The target is an acyltransferase from the Enterobacter cloacae complex: MLIKAFHKFGQILNTTIYKVLFKRLYVNPIKSHFFGVLTIEKEGEVVIEDLFRARRGMCINCKGGKIKIGKSVFFNNNVSINCQQSVSIGDNVLIGESVKIYDHDHDYRKGNIEKRDSFICSPVNIGHNVWIGSNVLILRGVTIGDNCIISAGSIVTKSIPSNNILIQKHISEYKEIKIL

The starting binder is a nanobody (VHH) of 125 residues: DVQLVESGGGSVQAGGSLRLSCAASGKTSDIFLVGWFRQAPGKEREGVAAGFVGFGNTYYADSVKGRFTVSLDNAENTVYLQMNSLKPEDTALYYCAATADMDALPFFAESYDYWGQGTQVTVSS

Structure prediction before any mutation:
Amino acid sequence: MLIKAFHKFGQILNTTIYKVLFKRLYVNPIKSHFFGVLTIEKEGEVVIEDLFRARRGMCINCKGGKIKIGKSVFFNNNVSINCQQSVSIGDNVLIGESVKIYDHDHDYRKGNIEKRDSFICSPVNIGHNVWIGSNVLILRGVTIGDNCIISAGSIVTKSIPSNNILIQKHISEYKEIKIL
Amino acid sequence: DVQLVESGGGSVQAGGSLRLSCAASGKTSDIFLVGWFRQAPGKEREGVAAGFVGFGNTYYADSVKGRFTVSLDNAENTVYLQMNSLKPEDTALYYCAATADMDALPFFAESYDYWGQGTQVTVSS
Repeated sequence: MLIKAFHKFGQILNTTIYKVLFKRLYVNPIKSHFFGVLTIEKEGEVVIEDLFRARRGMCINCKGGKIKIGKSVFFNNNVSINCQQSVSIGDNVLIGESVKIYDHDHDYRKGNIEKRDSFICSPVNIGHNVWIGSNVLILRGVTIGDNCIISAGSIVTKSIPSNNILIQKHISEYKEIKIL
Repeated sequence: DVQLVESGGGSVQAGGSLRLSCAASGKTSDIFLVGWFRQAPGKEREGVAAGFVGFGNTYYADSVKGRFTVSLDNAENTVYLQMNSLKPEDTALYYCAATADMDALPFFAESYDYWGQGTQVTVSS
């Protein structure tokens, strides 16, 4: 009881400090609070609706663009969002441990050293009532429809229609190492 | 160390309603996911509905969406399945299942650690 109340108060304080540090962070710290790291750079914006909770190690990096998190969203341990253009999460979303979300990728075309910090961005949209298993990687341009379930360990590179369960099967190839 | 007991099954005419209950006992504090499964004669067990304990997320098989509702009563350690607009194809033995595995898949029986003995639902034409 007392330890849980102390933890909640600490999260409210931490969230309030971030709200003071970042003018483009829109959150009600009484209703939505967290520990962890939040950064907003450039003209970035982060909106967090009510009833947001996160366990340890949350990392929200908004390096431009907009992050929107709907109502009743839960992040398990070590969830990160890495946004340069747009990441949207709907209502009633449960995100498993060590999930990573990217709305961008490096522009890695060869022969252009001057653009090593250039990025290709495409919005990520996660619908309502979505459950994302542990160690899922969500890449740029993905839309996950409403009521989806993403099995643990998935690498999501393509959009998923509403009301689906993603189960990825992995194929392994073994080649013997020749000596000599 | 978790025991599940289903009740509320029976016979009903098509279009009728039934409410199944699943009472949980033992070391229930770690249960993260509860689900309802059914098995018709000659068919494989299939997932019907599921809910995350402490969260509002619920999931339903396409065949029962809009007709079935899962709910949890944490004070009574009881899970309910409200079944409305019942069809003959809903006839099956209904099982309650639970697990503490945070990565369990709601509709996949192999993800669940604890199972009830089942309650029969029969829907007549």

The site spans strands bearing the target's hydrophobic Phe74, Leu94, Trp131 and Ile149, and loops bearing Asn92, Asn129, Ser134 and Ile167. The binder meets it mainly through CDR2 and CDR3. Numbering is sequential along each chain and follows no antibody scheme. All structures and effects here are computed predictions, plausible but untested by experiment. Each candidate edits the baseline, the best binder so far.

The first candidate changes aspartate 103 to glutamate in CDR3, and computed binding drops sharply. The aspartate hydrogen-bonds to the backbone and side chain of target Ser134 and rests against Ala152. The variant cannot be placed reliably, suggesting that these bonds leave little room for an extra methylene.

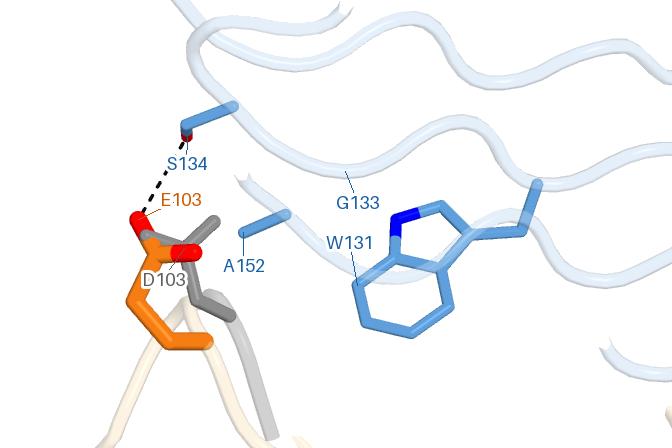
Aspartate 103 (gray, old) to glutamate (orange, new), with target Trp131, Ser134 and Ala152 in blue. The close-ups each come from a single predicted structure, whose polar contacts are dashed; a bond that most other predictions lack is treated as absent in the text.

Editing phenylalanine 32 to leucine in CDR1 has a negative predicted effect. The ring only grazes target Leu94, yet with leucine the binding position becomes uncertain. So faint a contact does not explain the loss.

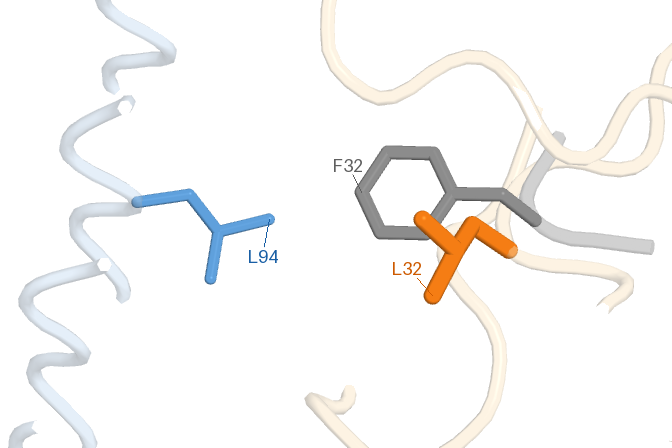
Phenylalanine 32 to leucine, beside target Leu94.

With tyrosine 59 to phenylalanine in CDR2, computed binding goes up. Tyrosine hydrogen-bonds to the target backbone at Asn129 and Trp131 and lies against Asn129, Asn147 and Ile149. Phenylalanine gives up those bonds and contacts Trp131, Asn147 and Ile149, so nonpolar packing appears to compensate for the missing hydroxyl. The edit enters the baseline.

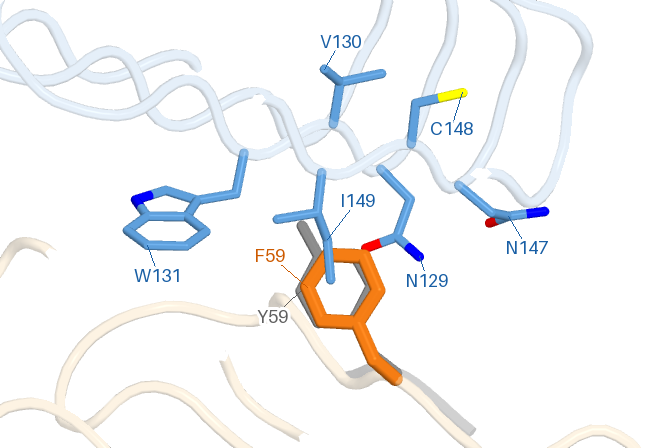
Tyrosine 59 to phenylalanine, among target Asn129, Trp131, Asn147 and Ile149.

Changing phenylalanine 108 to threonine in CDR3 lowers computed binding. The ring leans on target Ile167, whereas threonine makes no lasting contact, probably being too short and polar to cover that side chain.

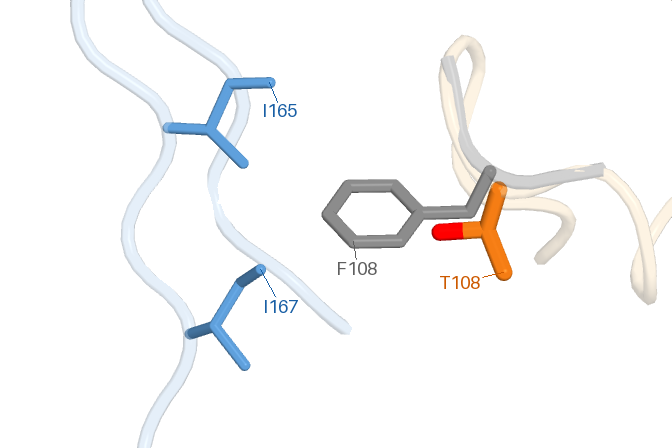
Phenylalanine 108 to threonine, near target Ile165 and Ile167.

For glycine 56 to glutamine in CDR2, the predicted effect is positive. Glycine skims target Asn92, and glutamine only brushes Ser72 and Asn92. The neighboring binder Asn57, however, gains packing against target Asn92, so the benefit may be indirect. The glutamine is carried forward.

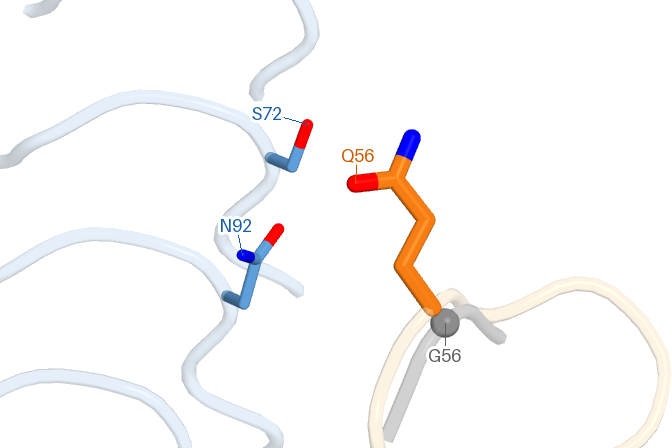
Glycine 56 to glutamine, with target Ser72 and Asn92.

Returning phenylalanine 59 to tyrosine sends computed binding down. A hydrogen bond to the backbone of target Asn129 reappears, but packing against Trp131 disappears. In this setting, contact with the indole seems the more valuable of the two.

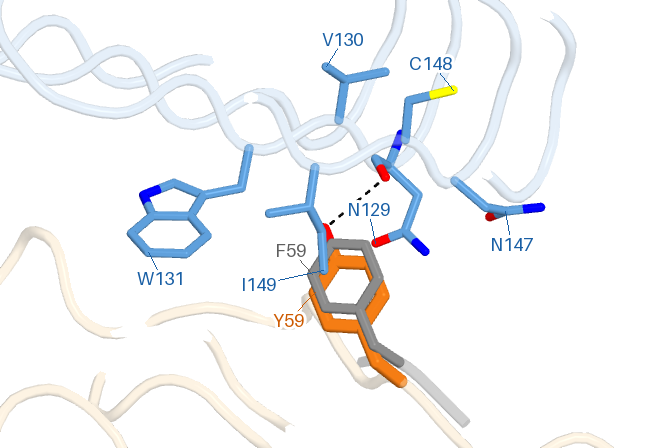
Phenylalanine 59 to tyrosine, with target Asn129, Trp131, Asn147 and Ile149.

The next candidate pairs methionine 102 to asparagine with alanine 104 to leucine in CDR3, and the predicted effect is strongly negative. Both original residues lightly touch target Trp131, and the methionine also approaches Arg55 and Asn76. No dependable complex emerges afterward. Added polarity at 102 or added bulk at 104 could be responsible.

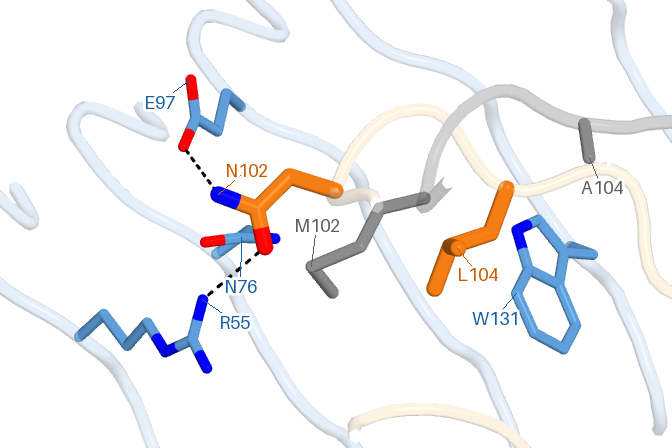
Methionine 102 to asparagine and alanine 104 to leucine, near target Arg55, Asn76, Glu97 and Trp131.

Combining asparagine 57 to glutamate with phenylalanine 59 to tryptophan cuts computed binding steeply. Binder Asn57 hydrogen-bonds to target Asn129 and the Asn92 backbone and packs against Asn92 and Leu94. The variant's placement is uncertain. Glutamate lacks the amide's hydrogen-bond donor, and tryptophan may crowd the surface around target Trp131, but this candidate cannot separate the two effects.

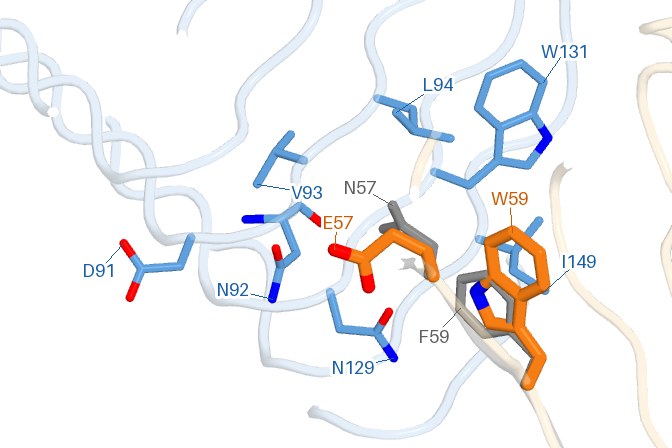
Asparagine 57 to glutamate and phenylalanine 59 to tryptophan, overlaid on the earlier pose with target Asn92, Leu94, Asn129 and Trp131.

Editing leucine 33 to valine in CDR1 leaves computed binding about level. Neither side chain holds a steady contact with the target. Binder Asp103 gains packing against target Ser134 without evident benefit, and the baseline keeps leucine.

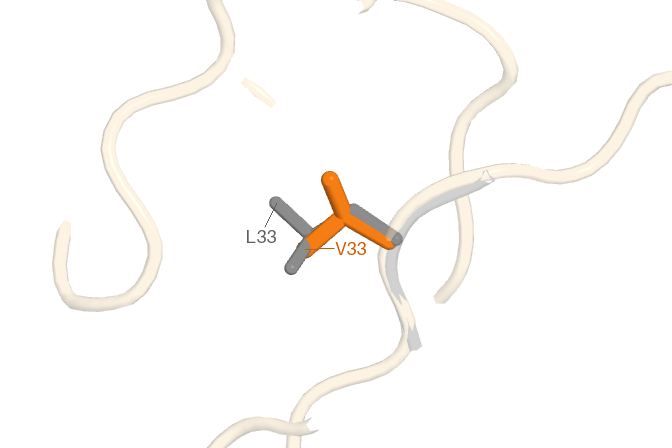
Leucine 33 to valine, with no target residue near enough to draw.

Phenylalanine 52 to tyrosine in CDR2, together with proline 106 to phenylalanine in CDR3, has a large negative predicted effect. The original phenylalanine covers target Leu94 and Trp131, while the proline sits against Ile149. The variant finds no convincing orientation. A hydroxyl may suit this nonpolar patch poorly, or replacing proline with a large ring may reshape the loop.

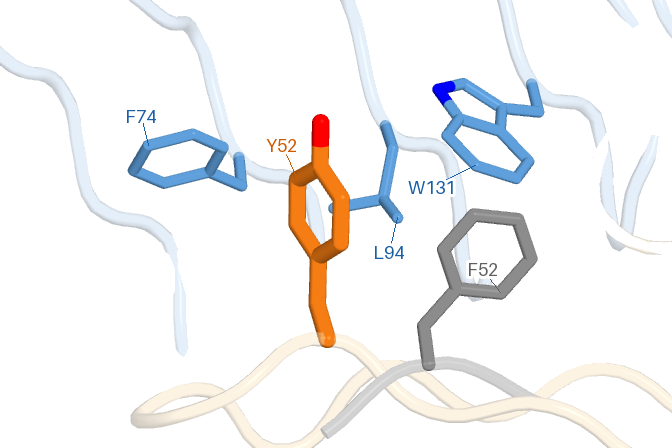
Phenylalanine 52 to tyrosine, facing target Phe74, Leu94 and Trp131.

On changing phenylalanine 55 to leucine in CDR2, computed binding falls heavily. The ring nestles against target Phe74 and Leu94, and the leucine variant has no well-defined fit. Hydrophobicity alone appears insufficient here.

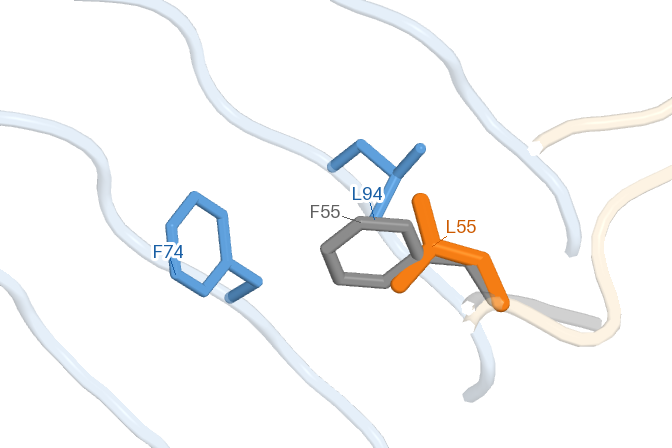
Phenylalanine 55 to leucine, overlaid on the earlier pose with target Phe74 and Leu94.

A candidate carrying glutamine 56 to tyrosine and phenylalanine 59 to methionine shows much lower computed binding. Tyrosine loses the light contacts with target Ser72 and Asn92, while methionine retains Trp131 and Ile149 but loses Asn129 and Asn147. Elsewhere, binder Phe55 trades target Leu94 for Arg53, binder Asn57 moves its hydrogen bond from the backbone of target Asn92 to that of Ser72, and binder Leu33 replaces Phe32 against target Trp131. Together the edits seem to shift the binder across the site.

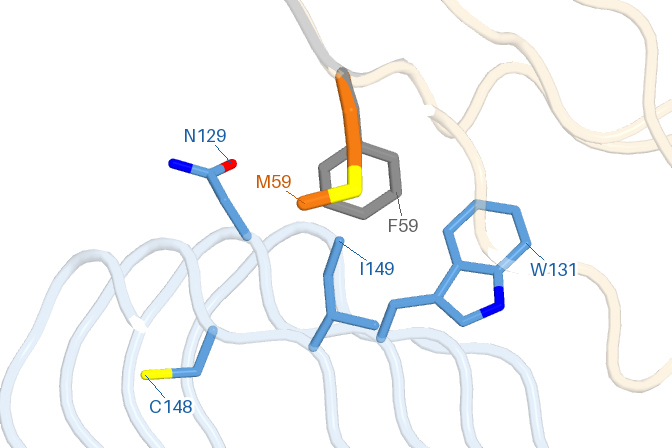
Phenylalanine 59 to methionine, with the old binder overlaid on the new pose beside target Asn129, Trp131 and Ile149.

The predicted effect of phenylalanine 55 to alanine is strongly negative. The ring that meets target Phe74 and Leu94 is gone, and the complex is again poorly defined. With the leucine result, this suggests a need for a broad aromatic face.

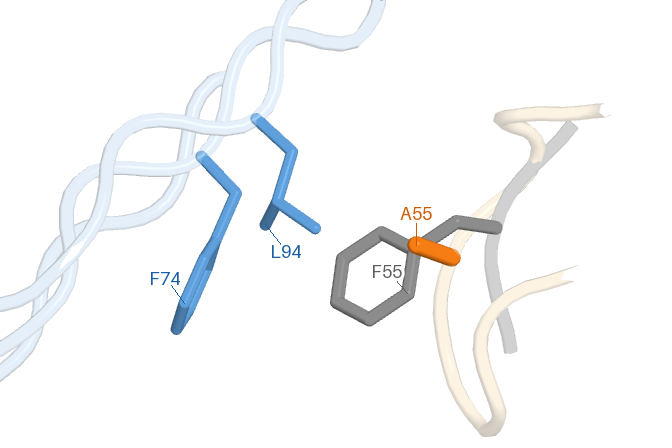
Phenylalanine 55 to alanine, opposite target Phe74 and Leu94.

Pairing phenylalanine 59 to arginine with leucine 105 to glutamine in CDR3 drives computed binding far down. In the baseline, the ring contacts target Asn129, Trp131, Asn147 and Ile149, and the leucine meets Ser151. The variant yields no trustworthy arrangement. Charge at 59 and polarity at 105 may each disfavor burial, though neither edit is isolated.

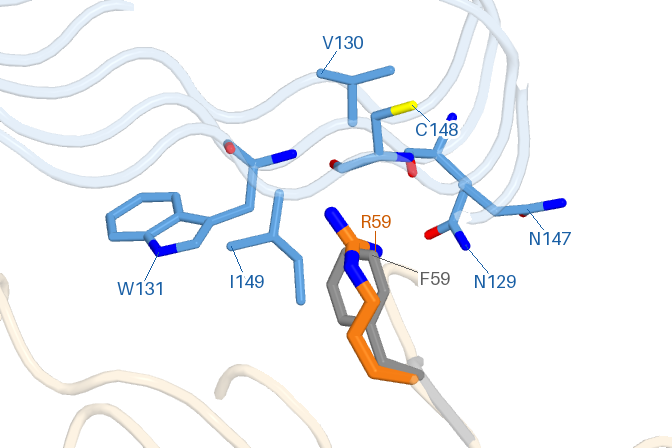
Phenylalanine 59 to arginine, overlaid on the earlier pose with target Asn129, Trp131 and Ile149.

With phenylalanine 59 to tryptophan alone, computed binding drops sharply. The larger ring still reaches target Trp131 and Ile149 but loses Asn129 and Asn147. It probably fits this space less well than a six-membered ring.

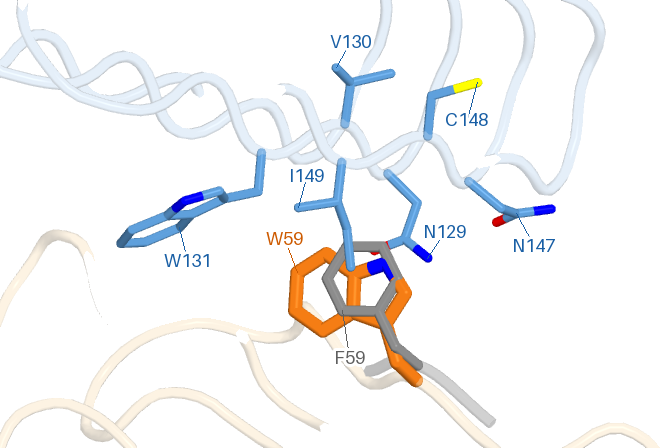
Phenylalanine 59 to tryptophan, among target Asn129, Trp131, Asn147 and Ile149.

Combining leucine 33 to valine with phenylalanine 52 to valine raises computed binding. Binder Val52 preserves the contacts with target Leu94 and Trp131, and binder Val33 now reaches that tryptophan too. The backbone of binder Met102 gains a hydrogen bond to target Trp131, and binder Asp103 adds packing against target Ser134. Because the edit at 33 is neutral alone, the smaller residue at 52 may let the loops settle closer, on its own or in concert with it. Both edits join the baseline.

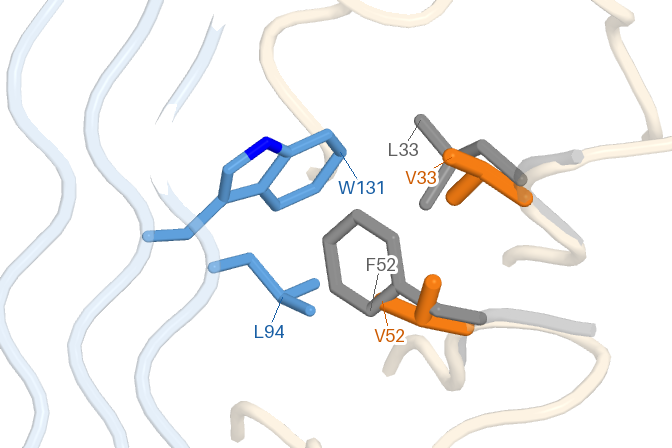
Leucine 33 to valine and phenylalanine 52 to valine, with target Leu94 and Trp131.

On this baseline, phenylalanine 59 to tyrosine leaves computed binding essentially unchanged. Tyrosine keeps the packing against target Asn129, Trp131 and Ile149 and adds a hydrogen bond to the Asn129 backbone. Retaining the Trp131 contact may be why the hydroxyl is now tolerated. Phenylalanine stays.

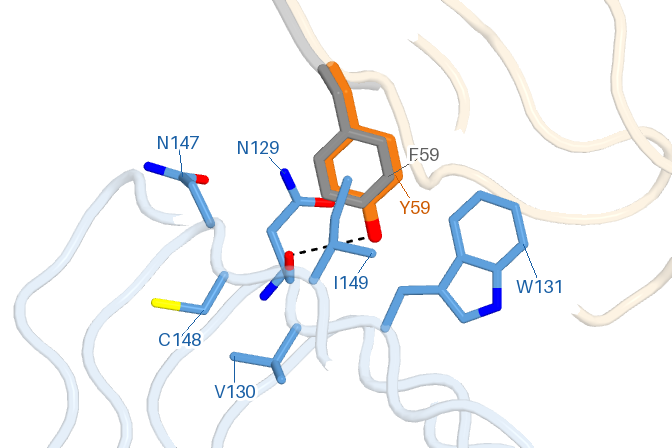
Phenylalanine 59 to tyrosine, alongside target Asn129, Trp131 and Ile149.

The best design overall carries leucine 33 to valine, phenylalanine 52 to valine, glycine 56 to glutamine and tyrosine 59 to phenylalanine. Its computed binding is far above that of the start, and its interface is modelled with confidence.

Its sequence is: DVQLVESGGGSVQAGGSLRLSCAASGKTSDIFVVGWFRQAPGKEREGVAAGVVGFQNTFYADSVKGRFTVSLDNAENTVYLQMNSLKPEDTALYYCAATADMDALPFFAESYDYWGQGTQVTVSS

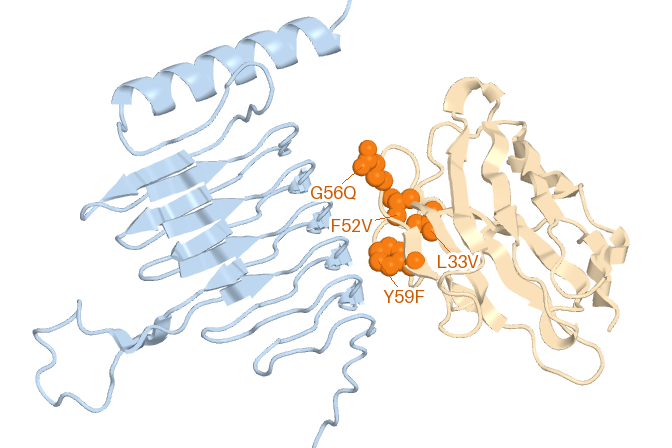
The whole final complex, with the target pale blue, the binder pale orange and side chains that differ from the start as orange spheres.

Against this target, the predictions favor close nonpolar packing around Trp131, supplied by binder Phe32, Val33, Val52, Phe59 and Pro106, with the two valines adopted as a pair. Binder position 55 calls for phenylalanine against target Phe74 and Leu94. Position 59 suits phenylalanine, with tyrosine comparable only where it also packs against target Trp131. Hydrophobic binder residues at 105, 107 and 108 cover target Ile165 and Ile167.

Around this core, the predictions favor short polar side chains, with binder Asn57 bonding to target Asn92 and Asn129 and binder Asp103 to target Ser134, and they prefer glutamine to glycine at binder position 56. They argue against lengthening the binder's Asp103, replacing its rings at 32, 55 or 108 with smaller side chains, or placing tryptophan at 59. Charge at 57 or 59, methionine at 59, added polarity at 52, 102 or 105, and greater bulk at 56, 104 or 106 also warrant caution, although the evidence against these comes only from paired edits.